# Reshaping a nanobody against a bacterial flavodoxin-like protein

The surface this nanobody covers is a helix and a neighbouring strand on a bacterial flavodoxin-like domain-containing protein. Nonpolar side chains line the helix and the space beside it, charged and polar groups lie around them, and the strand offers its backbone for hydrogen bonding.

Target sequence: MSNQSIKIIYASTSGNVEVVCDTVAEFLKEKGIESELFRSEQTSIDLIRENSLFLFATSTWENGTLNPFYMKLYKEMNELDLTGKRAGFIGLGDIRYEPVLFCAGLDVLKKRFTEKGGEEIHVNLKLNGDPYEFLDTVVKIWVDNFIKVLNKENDSKK

Starting nanobody sequence: EVQLVESGGGLVQAGGSLRLSCAASGFTFENNVFTWYRQAPGKEREWVAAILDGDNITYADSVKGRFTISRDNSKNTVYLQMNSLKPEDTAVYYCNVAILYLFTVKSTYWGQGTQVTVSS

Predicted starting complex, target first:
């Protein structure tokens, strides 16, 4: 139905977030859904302004903070009205810390997006540690559910 | 304490069938992803099939159409029905659970494994 592709914007320090996002894009393609990947630190805010469907992905930085690679976009979102924009959210963290801090950097980004009028369209995917054992299992199941939610919302808006 | 106990492995002729069971205890048997993995000697462990619920199942390409994963929440047990077995299926099979809260992976646990041997 929609002519728009999913814009996947990610911050990856060690490469783990990138691996997850590459895998998500591959699963989307298998289901006939177009997507395009962007590094957050190399992304113009115009990408967000001019598009309406996103996946935001990041690891959590020291002490539960937003990954610095997202800081530019995070600040620029404060100047936008994100009404009509929809997004899913993917976080990597380390549960050895308290659950409140687990993937807290993602929560910072999500809070800004929703406060500016954006819609969170699916439960977040939050992974602990090395993602490789989850790629074909938890991640694939999450993507399948994300697609189901997206299809239901698209149908209800017709 | 979380425990996973696999059973049902054994020796079988090529073309035969086995049903593996993974009995689980020590957690709420909902909102968790169970995965069967296998490891052949000298090879890396690989995923085989995963289940969240009856609508959310995925299989490795090498087993699609031959293996079926299922779960019975009343018995706290996950099954792997393995049909049309090949010598290449020979491995130790492990049950794994990823305990989730709203698709947040909180923790994972492994069973000790059960041997499956398929003779030619």
């Amino acid at each position: 139905m929609s002519n728009q592709s999913i814009k996947i914007i990610y911050a990856s320090t060690s490469g783990n977030v990138e691996v997850v996002c590459d895998t998500v894009a591959e699963f989307l393609k298998e289901k006939g859904i177009e997507s395009e990947l962007f590094r957050s630190e190399q992304t113009s805010i115009d990408l967000i302004r001019e598009n309406s469907l996103f996946l935001f992905a990041t690891s959590t930085w020291e002490n539960g903070t937003l990954n610095p690679f997202y800081m530019k976009l995070y600040k620029e979102m404060n100047e936008l009205d994100l009404t009509g924009k929809r997004a899913g959210f993917i976080g990597l963290g380390d549960i050895r810390y308290e659950p409140v801090l687990f993937c807290a950097g993602l929560d910072v980004l999500k809070k800004r997006f929703t406060e500016k009028g954006g819609e969170e369209i699916h439960v977040n995917l939050k992974l602990n540690g090395d993602p490789y054992e989850f790629l074909d299992t938890v991640v694939k199941i999450w993507v399948d559910n994300f697609i189901k939610v997206l299809n239901k919302e698209n149908d209800s808006k017709k | 304490e979380v425990q996973l106990v696999e059973s049902g492995g054994g020796l079988v002729q090529a073309g035969g069938s086995l049903r593996l069971s993974c009995a689980a205890s020590g957690f709420t048997f909902e909102n968790n992803v169970f995965t069967w993995y296998r490891q052949a000697p000298g090879k890396e462990r690989e995923w085989v099939a995963a289940i969240l619920d009856g609508d959310n199942i995925t299989y490795a390409d090498s087993v699609k159409g031959r293996f079926t994963i299922s779960r019975d929440n009343s018995k706290n047990t996950v099954y792997l029905q393995m049909n049309s077995l090949k010598p290449e299926d020979t491995a130790v099979y492990y049950c794994n659970v990823a305990i989730l809260y709203l698709f947040t992976v909180k923790s994972t646990y492994w069973g000790q494994g059960t041997q499956v041997t398929v003779s030619s």

Residues are numbered sequentially along each chain, not by an antibody convention. All structures and binding changes here are computed rather than measured.

In the starting model, the binder's CDR3 runs along the strand, where its F103 and V105 form backbone hydrogen bonds with target K126. CDR1 and CDR2 cover target T137, V138 and I141. From the binder's framework, Y37 hydrogen-bonds to the backbone of target E133, and W47 to target D136. Each mutant is made from the best design so far and compared with it.

## T58A and F103I

For the binder carrying T58A and F103I, predicted association with the target is strongly disfavored relative to the starting design. Binder T58, in CDR2, originally rests against target K140 and I141, while binder F103 sits among target V123, I141 and W142.

The mutant cannot be placed reliably on the target, so its contacts are unknown. Both side chains shrink, which could loosen the packing, but their effects cannot be separated. Neither mutation is kept.

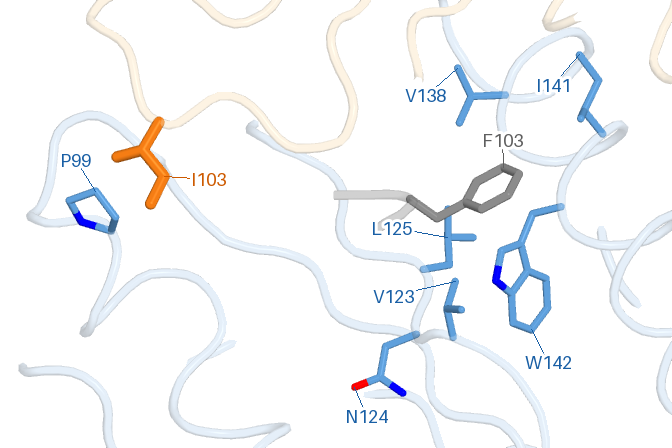
F103I, laid onto the earlier design's pose near target V123, I141 and W142, with the old side chain in gray, the new one in orange and target residues in blue. In every panel, a dashed line is a polar contact in that particular model; the discussion ignores those that don't recur across predictions.

## T104D

With T104D introduced, the predicted affinity of the binder falls. The original CDR3 threonine lies against target F102 and K126, and no dependable pose emerges for the aspartate. A negative charge might seem a natural partner for the lysine, but aspartate lacks threonine's methyl group and is costly to strip of water, which may suit the neighbouring aromatic ring poorly. The binder keeps T104.

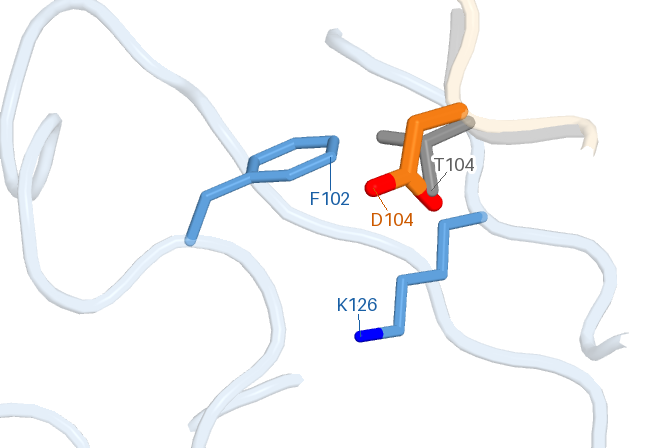
T104D beside target F102 and K126.

## A50Y and N56E

The CDR2 pair A50Y and N56E is predicted to be strongly affinity-reducing. Binder A50 sits against target T137, and binder N56 touches target I141 while hydrogen-bonding to target N145.

How the mutant would sit is uncertain. Tyrosine may be too large for the alanine's space, and glutamate replaces a neutral amide with a longer, charged group that cannot donate a hydrogen bond. Either could account for the loss, and both are dropped.

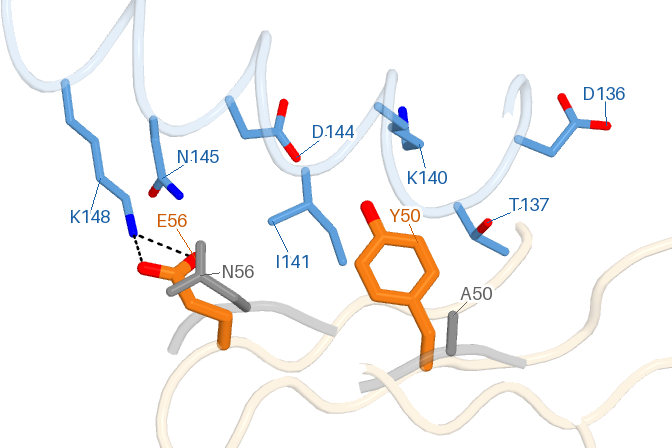
A50Y and N56E with target residues including T137, I141 and N145.

## V33S and V105Q

Carrying V33S and V105Q, the modelled complex appears far less stable than the best design so far. Binder V33, in CDR1, meets target V138 and I141, and the side chain of binder V105 meets target F134 and V138.

Both mutations put polar groups where the target offers hydrocarbon, a plausible cause of the loss, although there is no trustworthy pose to check it against. Both valines stay.

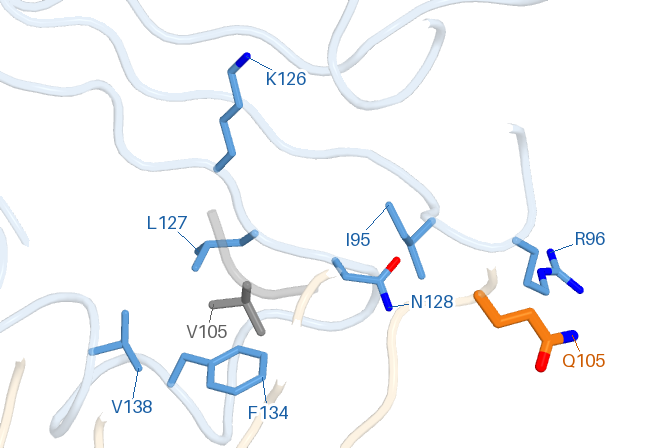
V105Q, laid onto the earlier design's pose near target K126, F134 and V138.

## F103V and V105I

For the binder carrying F103V and V105I, association is predicted to be disfavored relative to the best design so far. These are the CDR3 positions whose backbones pair with target K126.

The new side chains remain nonpolar, yet the binding geometry is unresolved. Valine may leave much of the phenyl ring's space empty, or isoleucine may crowd target F134 and V138. Hydrophobic character alone seems insufficient, and the starting design stands.

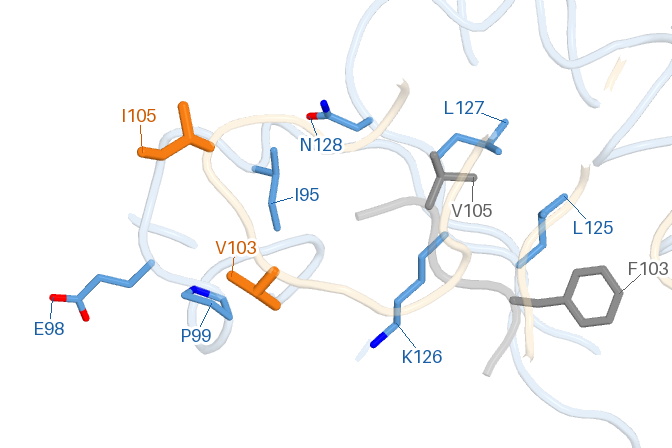
F103V and V105I, laid onto the earlier design's pose along target L125, K126, L127 and N128.

## L102V and F103L

With L102V and F103L introduced, computed affinity falls sharply. In the starting CDR3, L102 only grazes target V123 and N124, whereas its neighbour F103 reaches target V123, I141 and W142.

The mutant has no reliable placement. Leucine may be a poor substitute for a flat ring beside the target's tryptophan, but a contribution from L102V cannot be excluded. Neither mutation goes forward.

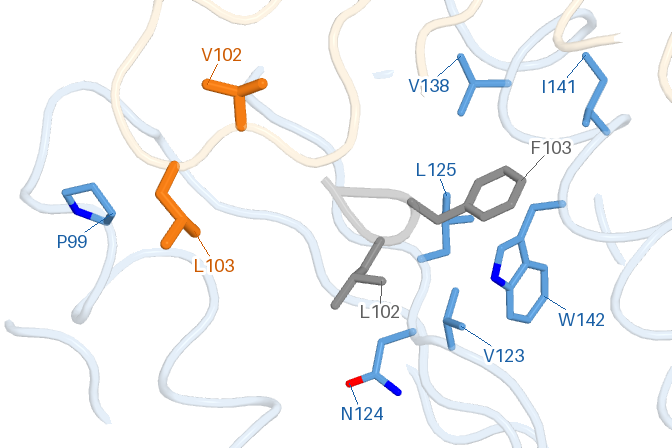
L102V and F103L, laid onto the earlier design's pose near target V123, N124, I141 and W142.

## A98V and K106L

The CDR3 pair A98V and K106L is predicted to be strongly affinity-enhancing. Binder A98 hardly reaches target F134 and V138, whereas valine settles against both. Binder position 106 stays peripheral, with lysine brushing target I95 and leucine brushing target N128.

Nearby, binder F103 gains contact with target L125, while binder V105 and T108 lose their packing against target V138 and F134, respectively. Filling a small nonpolar gap with valine is a reasonable explanation, but neither mutation is tested alone. Both enter the best design so far.

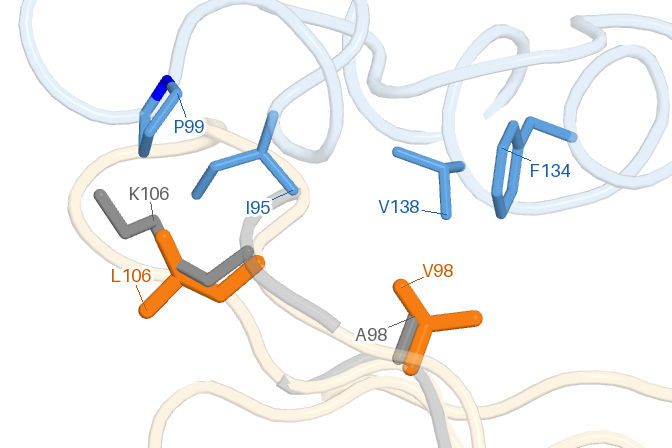
A98V and K106L with target I95, P99, F134 and V138.

## V98F and F103W

Carrying V98F and F103W, the modelled complex appears far less stable than the best design so far. Binder V98 already meets target F134 and V138, and binder F103 is nested among target V123, L125, I141 and W142.

Enlarging both side chains may overfill these spaces, though the mutant's pose is too uncertain to locate a clash. The binder retains V98 and F103.

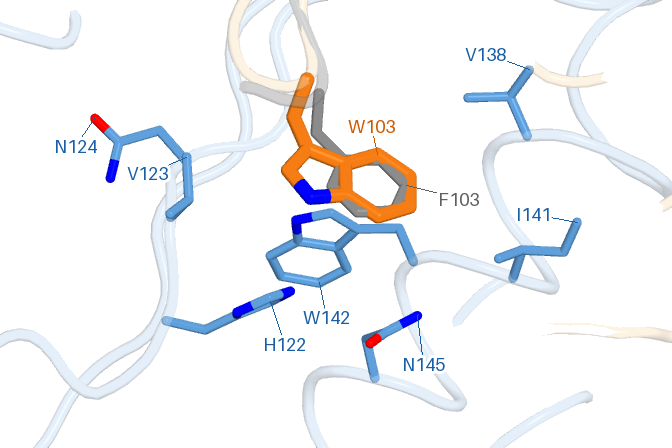
F103W among target residues including V123, V138, I141 and W142.

## L100M

For the binder carrying L100M, predicted association is favored over the best design so far. This CDR3 position makes only glancing contact with target V138 before and after, so the contacts do not explain the gain. The unbranched, flexible methionine may simply fit the loop more easily. L100M is carried forward with A98V and K106L.

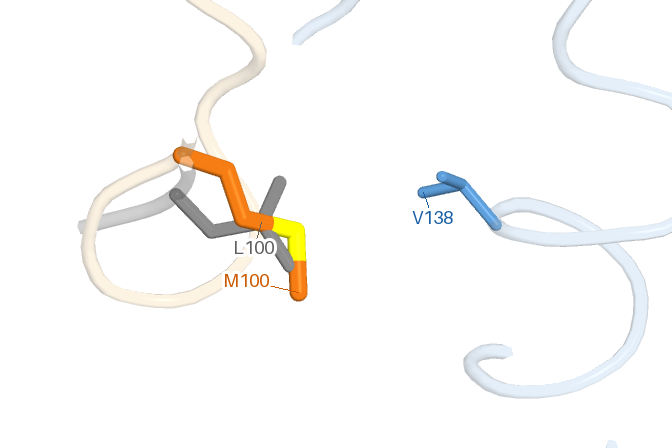
L100M near target V138.

## V98M

With V98M introduced, predicted affinity falls. Methionine keeps valine's contacts with target F134 and V138 and extends to target E133. Meanwhile, binder V105 regains target V138 but loses a contact it has by now formed with target N128.

Reaching more of the target need not mean fitting it better. The longer chain may disturb its neighbours or give up more freedom on binding than compact valine does. V98 stays in the binder.

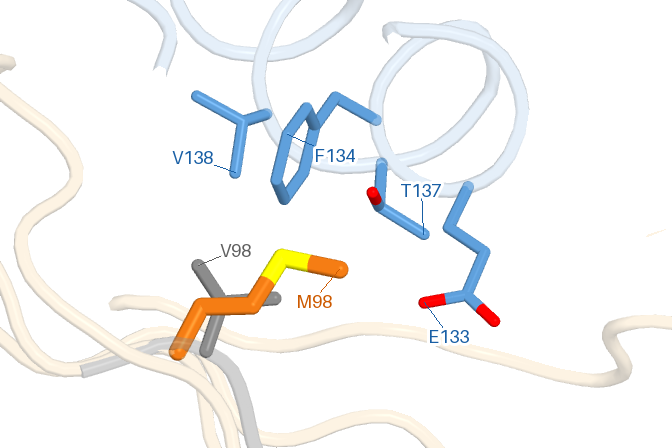
V98M with target E133, F134, T137 and V138.

## L106Y

L106Y is predicted to be roughly affinity-neutral. In the best design so far, the backbone of binder L106 hydrogen-bonds to target N128. Tyrosine preserves that bond and adds packing against target I95, while binder V105 loses its contact with target N128. The gain and loss may offset each other, and leucine is retained.

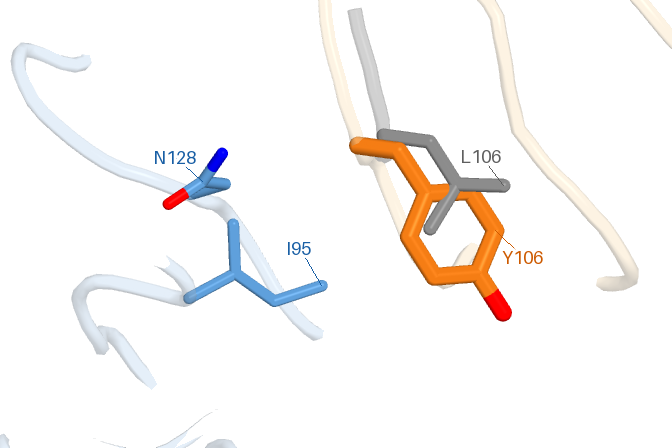
L106Y beside target I95 and N128.

## L102G and S107A

Carrying L102G and S107A, the modelled complex appears more stable than the best design so far. Binder L102 skims target V123 and N124, and glycine skims only the valine. Binder position 107 has no persistent target contact as serine or alanine, and the backbone bond from binder L106 to target N128 disappears.

These contacts do not account for the improvement. Glycine might let CDR3 turn with less strain, but the gain belongs to the pair, and both mutations are kept.

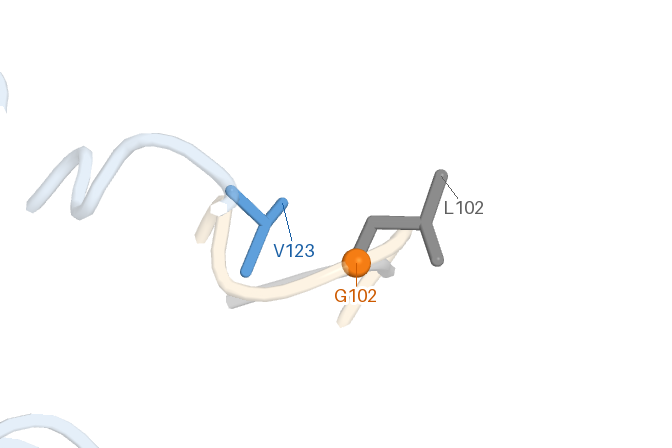
L102G near target V123.

## T58G and L106Y

For the binder carrying T58G and L106Y, predicted association is strongly disfavored relative to the best design so far. Binder T58 leans on target K140, and glycine there makes no lasting contact. At binder position 106, tyrosine turns a faint touch on target I95 into packing.

Because L106Y alone is about neutral, T58G is the likelier cause, perhaps through lost packing or a looser CDR2 backbone. CDR3 has changed since that comparison, however, so the inference is tentative. Neither mutation is kept.

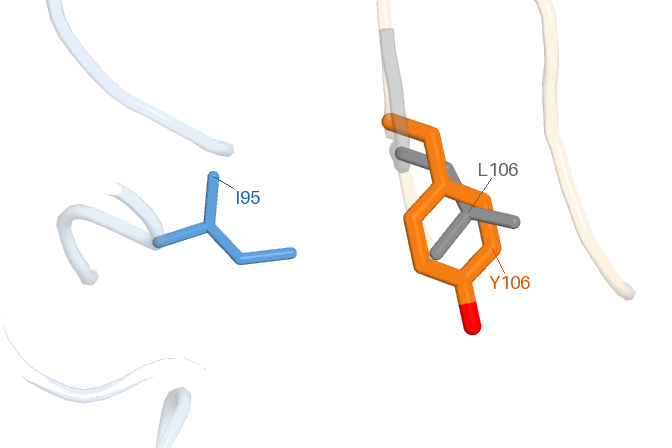
L106Y beside target I95.

## V98L and T104S

With V98L and T104S introduced, computed affinity falls steeply. Leucine still contacts target F134 and V138, while serine keeps target K126 but loses target F102. Packing also shifts elsewhere: binder V33 and M100, which both rest on target V138 in the best design so far, lose that contact, and binder V105 trades target L127 for V138.

Leucine may displace its neighbours, and serine lacks a methyl group that probably meets the target's ring. Either or both could matter, and both are discarded.

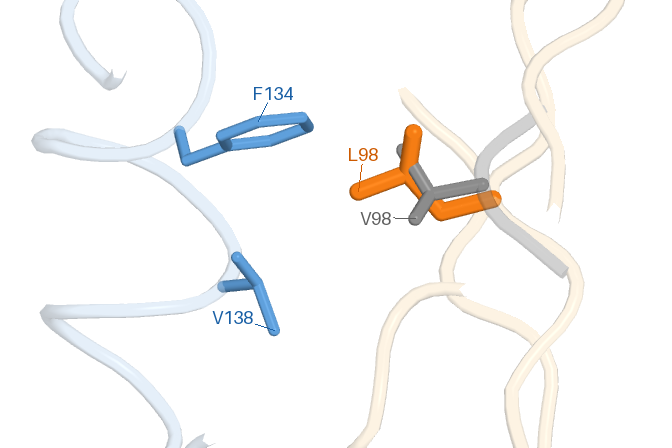
V98L with target F134 and V138.

## V98D

V98D is predicted to be strongly affinity-reducing. Aspartate touches target F134 and V138 just as valine does, and binder V105 again exchanges target L127 for V138. The mutated residue has the same neighbours but very different chemistry: a carboxylate against nonpolar side chains probably sheds water without gaining a polar partner. Valine is retained.

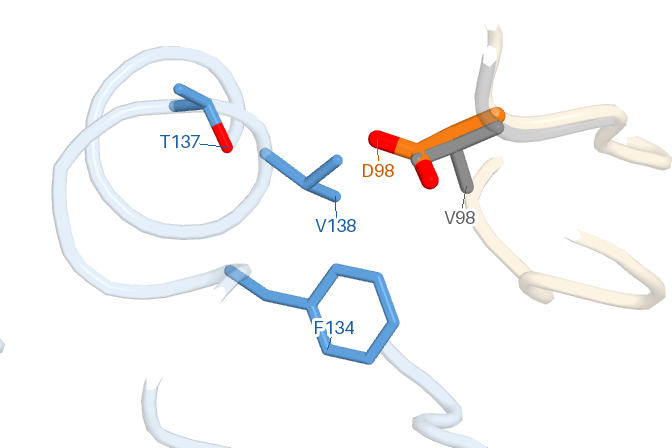
V98D with target F134, T137 and V138.

## The design with A98V, L100M, L102G, K106L and S107A

The best design overall carries these five mutations, all in CDR3. It is predicted to bind far better than the starting nanobody, and its interface is modelled with confidence.

Final sequence: EVQLVESGGGLVQAGGSLRLSCAASGFTFENNVFTWYRQAPGKEREWVAAILDGDNITYADSVKGRFTISRDNSKNTVYLQMNSLKPEDTAVYYCNVVIMYGFTVLATYWGQGTQVTVSS

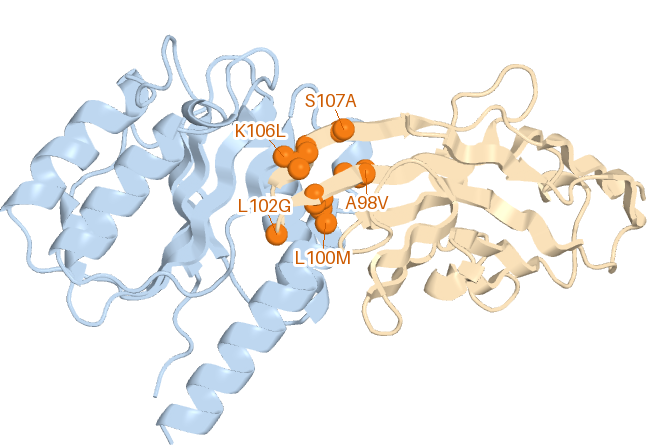
The whole final complex, with the target in pale blue, the binder in pale orange and the side chains that differ from the start as orange spheres.

## What this target wants from a binder

The predictions favor closely sized nonpolar side chains over target F134, V138 and I141, together with backbone pairing from binder F103 and V105 to target K126. At binder position 98 they favor compact valine over longer methionine or charged aspartate. Binder V33 and M100 add to the cover of target V138, and binder T104 spans target F102 and K126. Phenylalanine appears to suit binder position 103, among target V123, L125, V138, I141 and W142. Every mutant that replaces it fares worse, though each also carries another mutation.

Around this core, the favored design keeps hydrogen bonds from binder Y37, W47 and N56 to target E133, D136 and N145, respectively. It also keeps the binder's small A50 against target T137 and its T58 against target K140. There appears to be more freedom at binder positions 102, 106 and 107, where glycine, leucine and alanine are part of the predicted gains despite little direct contact.

The predictions argue against placing charged or polar groups on the nonpolar patch, adding bulk where side chains already fit, and trimming those that pack against the target.